# Reshaping a nanobody against a Thermococcus LSM protein

The target is an LSM domain-containing protein from the archaeon Thermococcus. The binder is a nanobody, a single antibody domain with three binding loops, CDR1 to CDR3.

Target sequence: MGLIQFRRLWGEKVIVERKNRDVVVGTLSGEDGMFIYLENGQLIRENQTIEVPTAIISKKSISMLRVAKNDS

Starting nanobody: QVQLVESGGGLVQPGGSLRLSCAASGSSTDFILWGWYRQAPGEQRESVASMLLSGSTSYADSVKGRFTISRDNAKNTVALQMNSLKPEDTAVYYCHASDLGAKKAEDYWGQGTQVTVSS

Predicted complex (target, then binder):
């Protein structure tokens, strides 16, 4: 997942898997050419969950991004 | 509330195989993280295998090539196929899952199933 634009997903709760296997969940609030920005985030590592009020994620570090939908 | 129930544990000779299964009951069908952990008496609990929402898997070095994690989204289950079992694999095995909650991600654990590898 390189330098793709995610503008249509701004405002959505997303699940981001990073290449190092971290999982970050939060509301996609914006992006620039290199990064995406999540608000009200959580970092999930194995069996630990850490609150991350603002997460800044390099687009090059992303292995998967999808919208979080519990009822789909 | 999500409940996880493990099954498939038991007694097996070295070199044998077992298949553990973990069934989830509740509202979620797509967990963001599945994991298998194990704990022998007097030892710390250790990660054995995990699977991310994407299907990406990871294994402890001690089980690579012998254990395989898999899932069945339709049945809301995860399994651990354990081949070439060794006495060192003797432990209680726990299923773990992380799900999206209303406010934050929630972690769930099963009660555990005993695996004993003994000649």
């Amino acid at each position: 997942m390189g330098l793709i634009q995610f503008r249509r997903l701004w405002g959505e709760k997303v699940i981001v898997e990073r290449k190092n296997r971290d999982v970050v969940v939060g509301t996609l609030s914006g992006e620039d050419g290199m990064f995406i920005y999540l608000e009200n985030g959580q970092l999930i590592r194995e069996n630990q969950t850490i609150e991350v009020p603002t997460a800044i994620i390099s687009k090059k570090s992303i292995s998967m991004l999808r919208v979080a939908k519990n009822d789909s | 509330q999500v409940q996880l129930v493990e099954s498939g544990g038991g007694l097996v000779q070295p070199g044998g195989s077992l298949r553990l299964s973990c069934a989830a009951s509740g509202s979620s069908t797509d967990f963001i993280l599945w994991g298998w952990y194990r704990q022998a008496p007097g030892e710390q609990r250790e990660s054995v295998a995990s699977m991310l929402l994407s299907g990406s898997t990871s294994y402890a070095d001690s089980v690579k090539g012998r254990f395989t994690i898999s899932r069945d989204n339709a049945k809301n289950t995860v399994a651990l196929q354990m081949n070439s079992l060794k006495p060192e694999d003797t432990a209680v095995y726990y299923c773990h899952a992380s799900d999206l909650g209303a406010k934050k991600a929630e972690d769930y654990w099963g009660q555990g199933t005993q695996v004993t590898v003994s000649s």

The site lies mostly on the target's strands, where hydrophobic Ile15, Val25 and Ile44 are accompanied by charged Glu17, Arg21 and Arg66. A target loop adds Glu46 and Asn47. Numbering runs sequentially along each chain and follows no antibody scheme.

All structures and outcomes here are computed, and none has been measured in the lab. Each variant changes the parent, meaning the best nanobody so far, and is compared with it.

## Leu33Arg/Leu52Phe

What happens when two binder leucines become arginine and phenylalanine? The variant ranks far lower. In the parent, Leu33 rests against the target's Glu46, and Leu52 against its Glu17 and Arg21. The variant has no reliable modelled pose, so contacts cannot show which change is responsible.

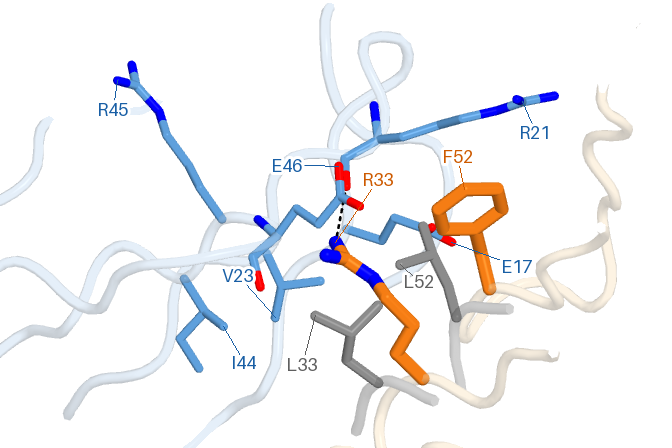
Leu33Arg/Leu52Phe near Glu17, Arg21 and Glu46, with old side chains in gray, new ones in orange and target residues in blue. Throughout, dashed lines are the polar contacts of just the one model drawn; the text counts only contacts that most of the models share.

## Ala105Thr/Asp107Asn

How does CDR3 respond to a new hydroxyl and a neutral amide? Predicted binding is tighter, and this variant becomes the parent. Like alanine, Thr105 makes a backbone hydrogen bond to the target's Gln42 and lies against its Ile44, but it also bonds to target Thr49. So does Asn107, where aspartate only grazed the surface. Either new bond could contribute.

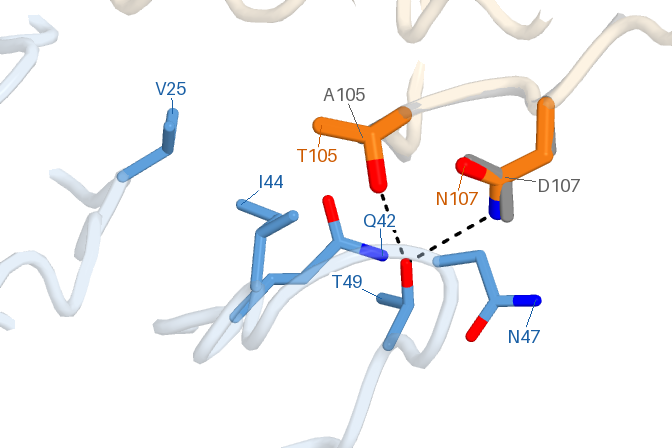
Ala105Thr/Asp107Asn with the target's Gln42, Ile44 and Thr49.

## Ser56Arg

Does arginine suit this CDR2 position? The variant is predicted to bind more weakly. Ser56 hydrogen-bonds to the target's Arg21. Arg56 instead bonds to the target's Ser63 and the backbone of its Arg18 and Lys19, while bringing a positive charge close to Arg21. Repulsion and the lost serine bond probably outweigh the gains.

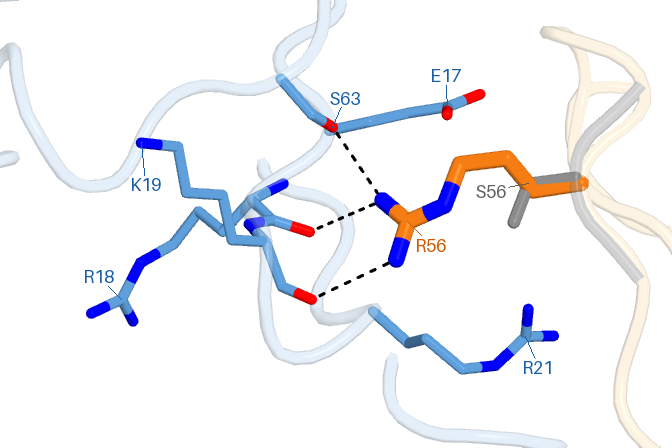
Ser56Arg among the target's Arg18, Lys19, Arg21 and Ser63.

## Ser54Pro

What does proline do in CDR2? The ranking drops sharply. Ser54 bonds to the target's Glu17 through both backbone and side chain, and touches its Met64. The variant cannot be placed with confidence, plausibly because proline has neither a backbone NH nor a hydroxyl to offer.

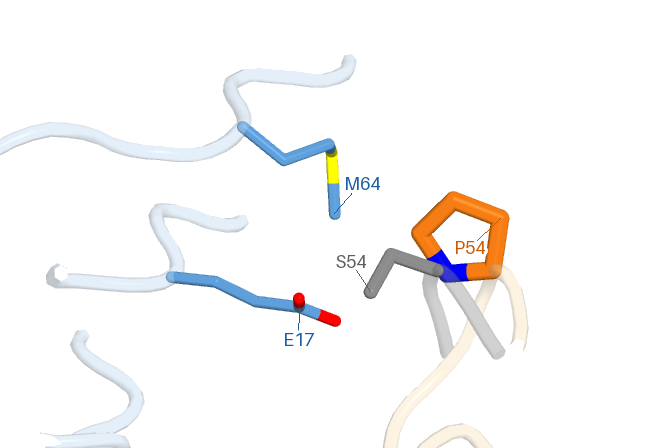
Ser54Pro laid onto the parent's pose, beside the target's Glu17 and Met64.

## Ile32Arg/Ser50Leu

How does the binder fare with a charge at 32 and a hydrophobe at 50? It ranks far lower, and no dependable pose emerges. Ile32 normally sits on the target's Ile15 and Ile44, an awkward setting for a charge. Ser50 hydrogen-bonds to the target's Arg21, which a leucine side chain cannot do. Either mismatch might be enough.

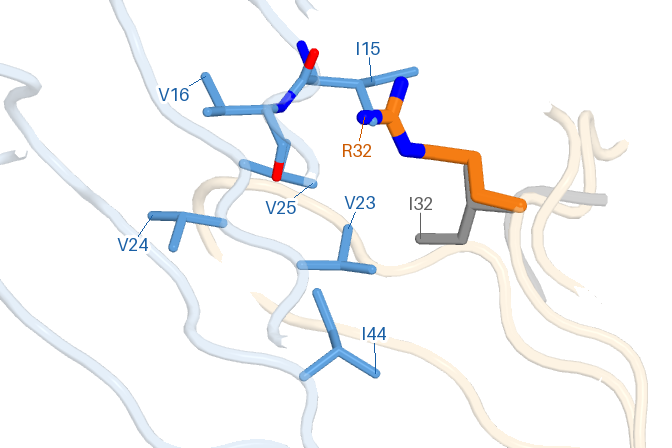
Ile32Arg laid onto the parent's pose, near the target's Ile15, Val25 and Ile44.

## Ser54Gln/Ala102Ser

What comes of glutamine at 54 and serine at 102? Binding is predicted to be much weaker. Gln54 retains the backbone bond to the target's Glu17 and the contact with its Met64, but loses serine's side-chain bond. That is the likelier cause, since position 102 only skims the target before and after.

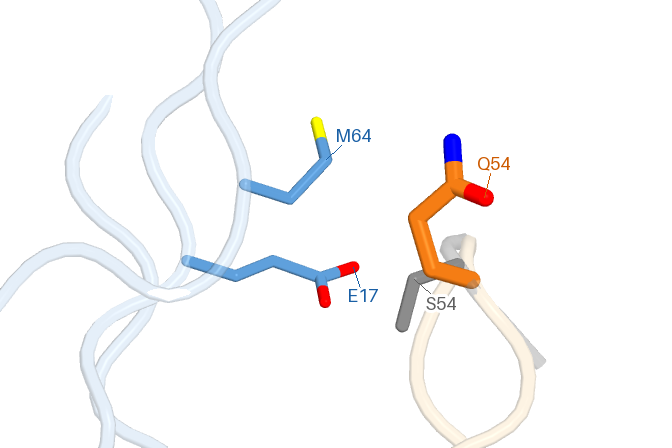
Ser54Gln with the target's Glu17 and Met64.

## Ser54Thr

Can threonine stand in for serine? This variant ranks far below the parent. Its hydroxyl still bonds to the target's Glu17, but the binder's backbone bonds to that residue vanish at both 53 and 54. Binder Asp30 gains contact with target Lys69, to no overall benefit. The extra methyl group may disturb a closely fitted turn.

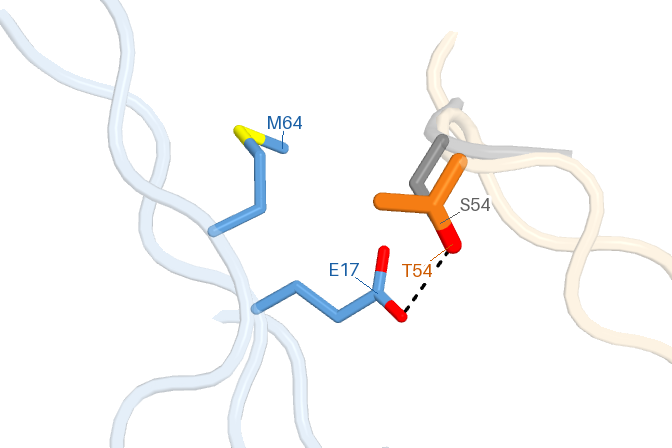
Ser54Thr beside the target's Glu17 and Met64.

## Asp30Glu

What does a longer acid do in CDR1? The variant is predicted to bind more tightly and takes over as parent. Glu30 preserves aspartate's salt bridge with the target's Arg66, and also lies against the target's Lys69 and bonds to its backbone. One more carbon seems to bring both residues within reach.

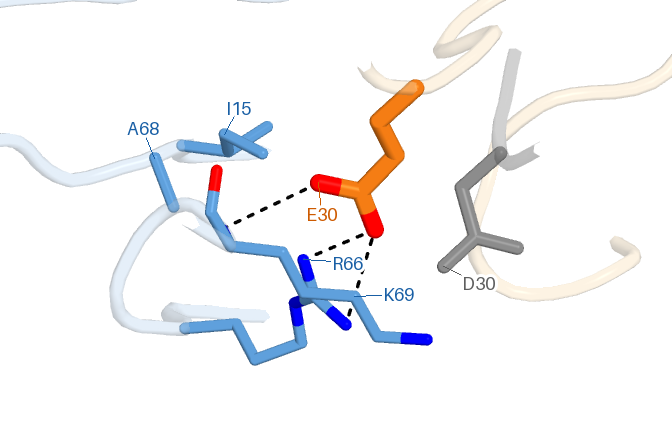
Asp30Glu with the target's Arg66 and Lys69.

## Lys104Thr/Thr105Asn

How do these neighboring CDR3 changes fare? Together they rank lower. Thr104 settles against the target's Gln42, which lysine hardly reached. Asn105 keeps the hydrogen bonds that Thr105 makes to Gln42 in this parent, along with its contact with target Ile44. The contacts do not explain the decline.

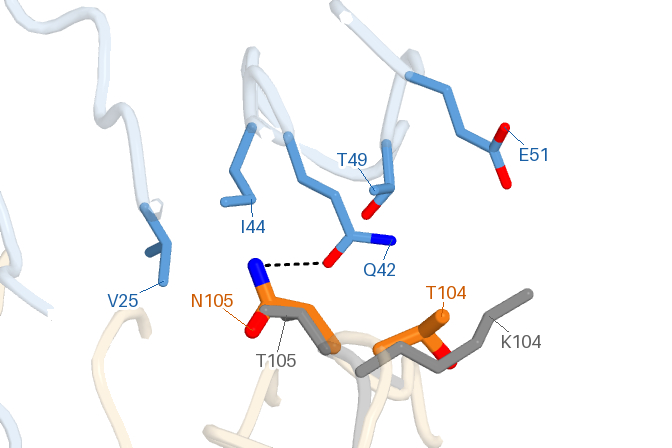
Lys104Thr/Thr105Asn near the target's Gln42, Ile44 and Glu51.

## Leu100Ile/Asn107Asp

What if 100 becomes isoleucine and 107 returns to aspartate? Predicted binding weakens. Ile100 keeps leucine's contacts with the target's Val25 and Ala68 and adds its Lys13 and Ile15. Asp107 loses the bond to target Thr49, while binder Thr105 shifts its side-chain bond from Gln42 to Thr49. Losing asparagine may be the cost, though neither change is isolated.

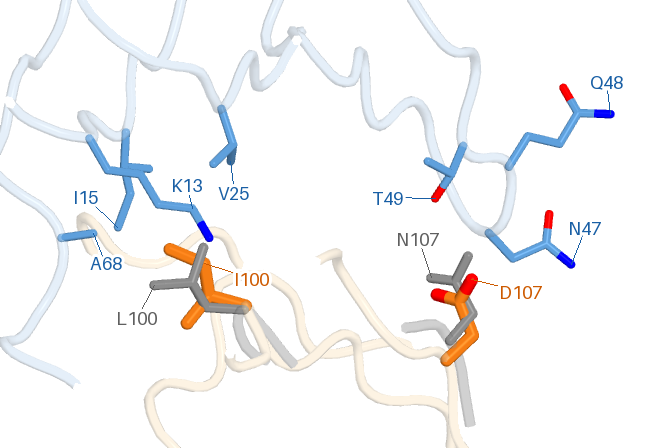
Leu100Ile/Asn107Asp with the target's Ile15, Val25, Thr49 and Ala68.

## Glu30Ile/Leu100Phe

What is the effect of isoleucine at 30 and phenylalanine at 100? The variant falls below the parent. Ile30 has no lasting target contact, giving up glutamate's links to Arg66 and Lys69. Phe100 still covers the target's Val25 and Ala68 and reaches its Lys13. The loss at 30 is the more visible explanation, but the ring may contribute.

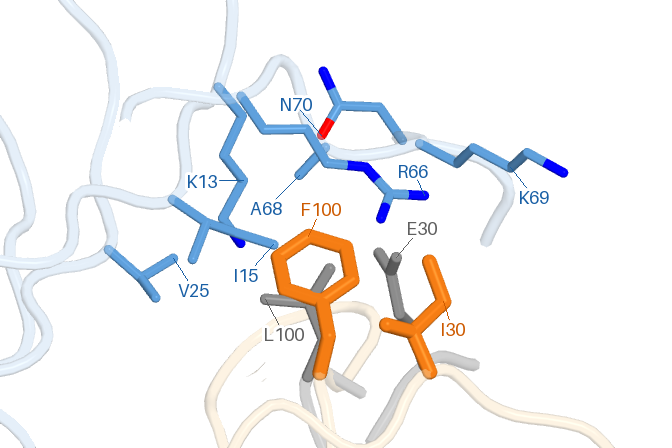
Glu30Ile/Leu100Phe near the target's Lys13, Val25, Arg66 and Lys69.

## Leu52Tyr

How does tyrosine fit at 52? The variant is predicted to bind far more weakly. Tyr52 keeps leucine's contacts with the target's Glu17 and Arg21, adds its Val23, and bonds to the Arg21 backbone. However, binder Ser50, Ser56 and Ser58 all lose contacts with Arg21. The ring probably crowds this network, which could also explain the earlier variant carrying Phe52.

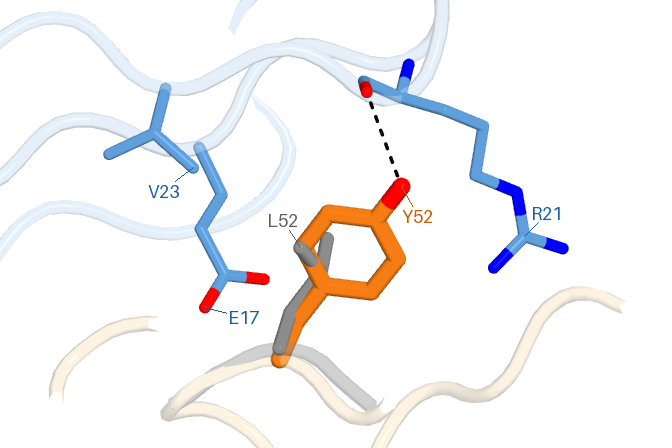
Leu52Tyr with the target's Glu17, Arg21 and Val23.

## Ser54Arg/Asn107His

What follows from arginine at 54 and histidine at 107? The result is a much lower rank. Arg54 keeps the backbone bond to the target's Glu17 but loses the side-chain bond, forming no salt bridge despite the opposite charges. His107 preserves the bond to target Thr49 and adds contact with Asn47 and Gln48. Binder Ile32 also leaves target Ile44. Given the other substitutions at 54, losing serine is the main suspect.

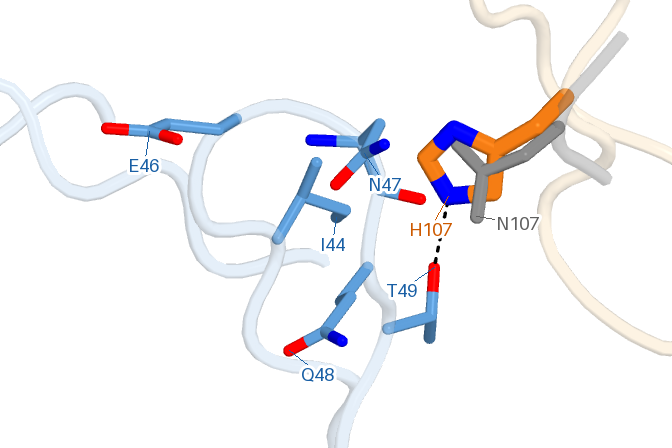
Asn107His beside the target's Asn47, Gln48 and Thr49.

## Leu33Arg/Thr105Val

How does arginine at 33 fare alongside valine at 105? The pair is predicted to bind more tightly and is carried forward. Where leucine simply touched the target's Glu46, Arg33 adds a salt bridge and a bond to its backbone. Binder framework residues Tyr37 and Ser47 now bond to Glu46 too.

Val105 gives up threonine's side-chain bond to the target's Gln42, keeps the backbone bond, and nestles against Val25, Gln42 and Ile44. Both changes look chemically well matched, so the credit cannot be divided. The result also points toward Phe52 as the problem in Leu33Arg/Leu52Phe.

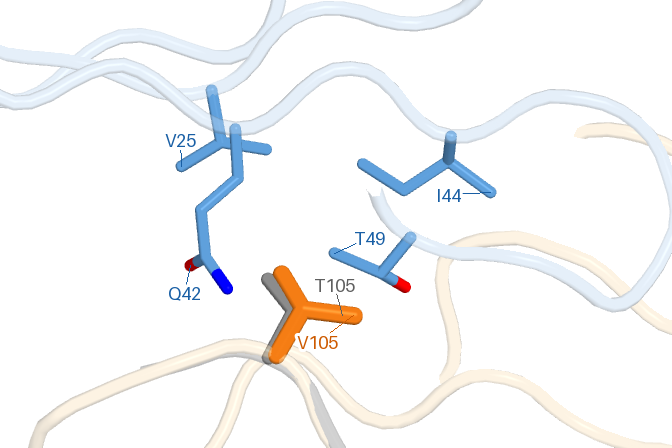
Thr105Val with the target's Val25, Gln42 and Ile44.

## Glu30Asp/Arg33Pro

What do a shorter acid and a proline do to CDR1? The variant ranks far lower. Asp30 only brushes the target's Arg66, and Pro33 makes no stable target contact, so both salt bridges disappear. Binder Tyr37 and Ser47 release target Glu46, and binder Ile32 leaves target Ile44. Proline may be reshaping the loop, although its effect is not isolated.

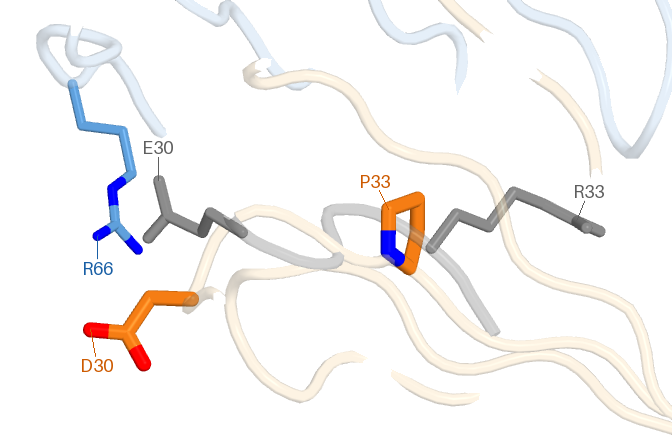
Glu30Asp/Arg33Pro near the target's Arg66, with the old binder laid onto the new pose.

## Glu30Met/Ser58Asp

What if an acid leaves position 30 and another appears at 58? Predicted binding is about the same, and the parent stays. Met30 lies against the target's Arg66 but loses the salt bridge and the Lys69 contact. Asp58 adds a salt bridge to serine's contact with the target's Arg21. The two effects may cancel.

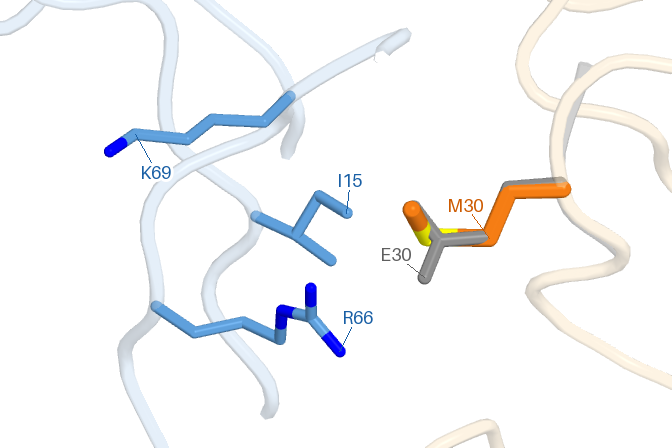
Glu30Met beside the target's Arg66 and Lys69.

## Thr57Ile/Lys104Ser

Do isoleucine at 57 and serine at 104 make a difference? The ranking is essentially unchanged, so the parent is kept. Before and after, position 57 only grazes the target's Arg21 and position 104 its Gln42. Such marginal contacts probably leave little to gain or lose.

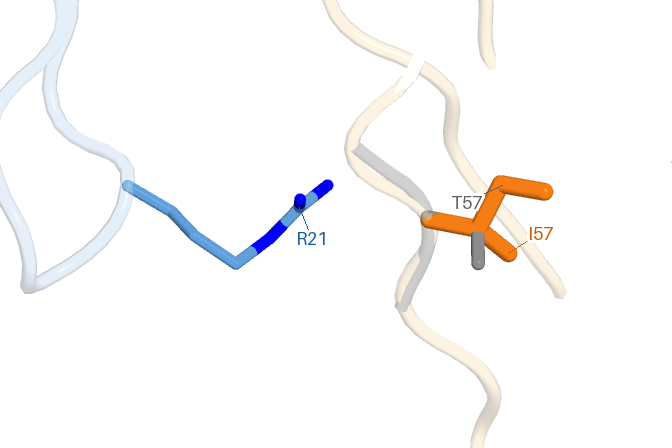
Thr57Ile near the target's Arg21.

## His96Ser/Leu100Arg

How does CDR3 take serine at 96 and arginine at 100? Predicted binding is far weaker. Ser96 loses histidine's contact with the target's Asn47. Arg100 still touches the target's Ala68 and bonds to its Lys69 backbone, but abandons Ile15 and Val25. Uncovering that hydrophobic patch is probably costly, and the loss at 96 may add to it.

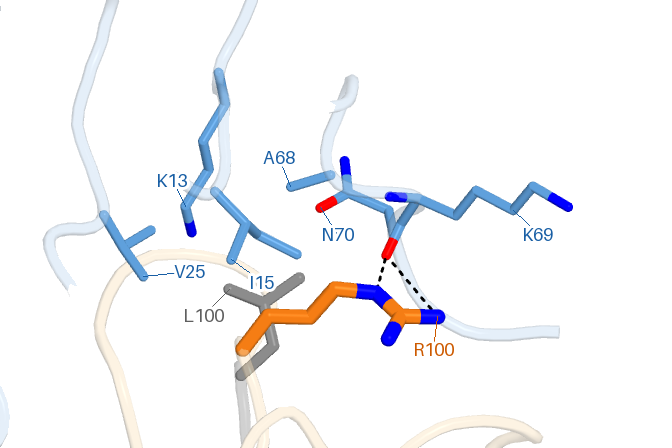
Leu100Arg with the target's Ile15, Val25, Ala68 and Lys69.

## The best design

The best design is the Leu33Arg/Thr105Val variant, which differs from the start by Asp30Glu/Leu33Arg/Ala105Val/Asp107Asn. It ranks far above the starting nanobody, and its interface is predicted with confidence.

Final nanobody: QVQLVESGGGLVQPGGSLRLSCAASGSSTEFIRWGWYRQAPGEQRESVASMLLSGSTSYADSVKGRFTISRDNAKNTVALQMNSLKPEDTAVYYCHASDLGAKKVENYWGQGTQVTVSS

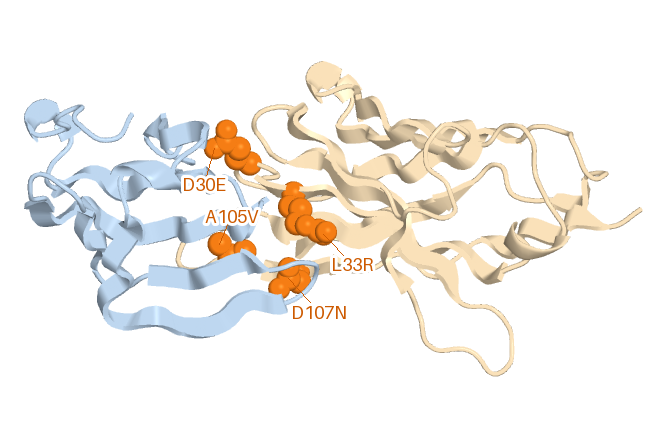
The final complex, with the target in pale blue, the binder in pale orange and side chains that differ from the start as orange spheres.

## What this target wants from a binder

The predictions favor a compact CDR2 around the target's Glu17 and Arg21. Binder Ser54 bonds to Glu17 through both backbone and hydroxyl, and every variant replacing it ranks far lower, even with threonine. Binder Leu52 fits against both target residues, while Ser50 and Ser56 bond to Arg21.

Over the target's Ile15, Val25 and Ile44, the predictions favor aliphatic side chains, supplied by binder Ile32, Leu53, Leu100 and Val105. Around that patch they favor complementary polar groups: binder Glu30 for target Arg66, Arg33 for Glu46, and Asn107 for Thr49. Of these three, only Glu30 is tested alone, and a variant pairing Met30 with Asp58 does about as well. Binder Tyr37, His96 and Trp109 complete the interface around the target's Asn47.

The predictions argue against an aromatic ring at binder position 52 and arginine at 56. On the less certain evidence of paired changes, they also discourage proline at 33 and arginine at 32 or 100. Several lower-ranked variants gain contacts, so a new contact is best weighed against the ones it displaces.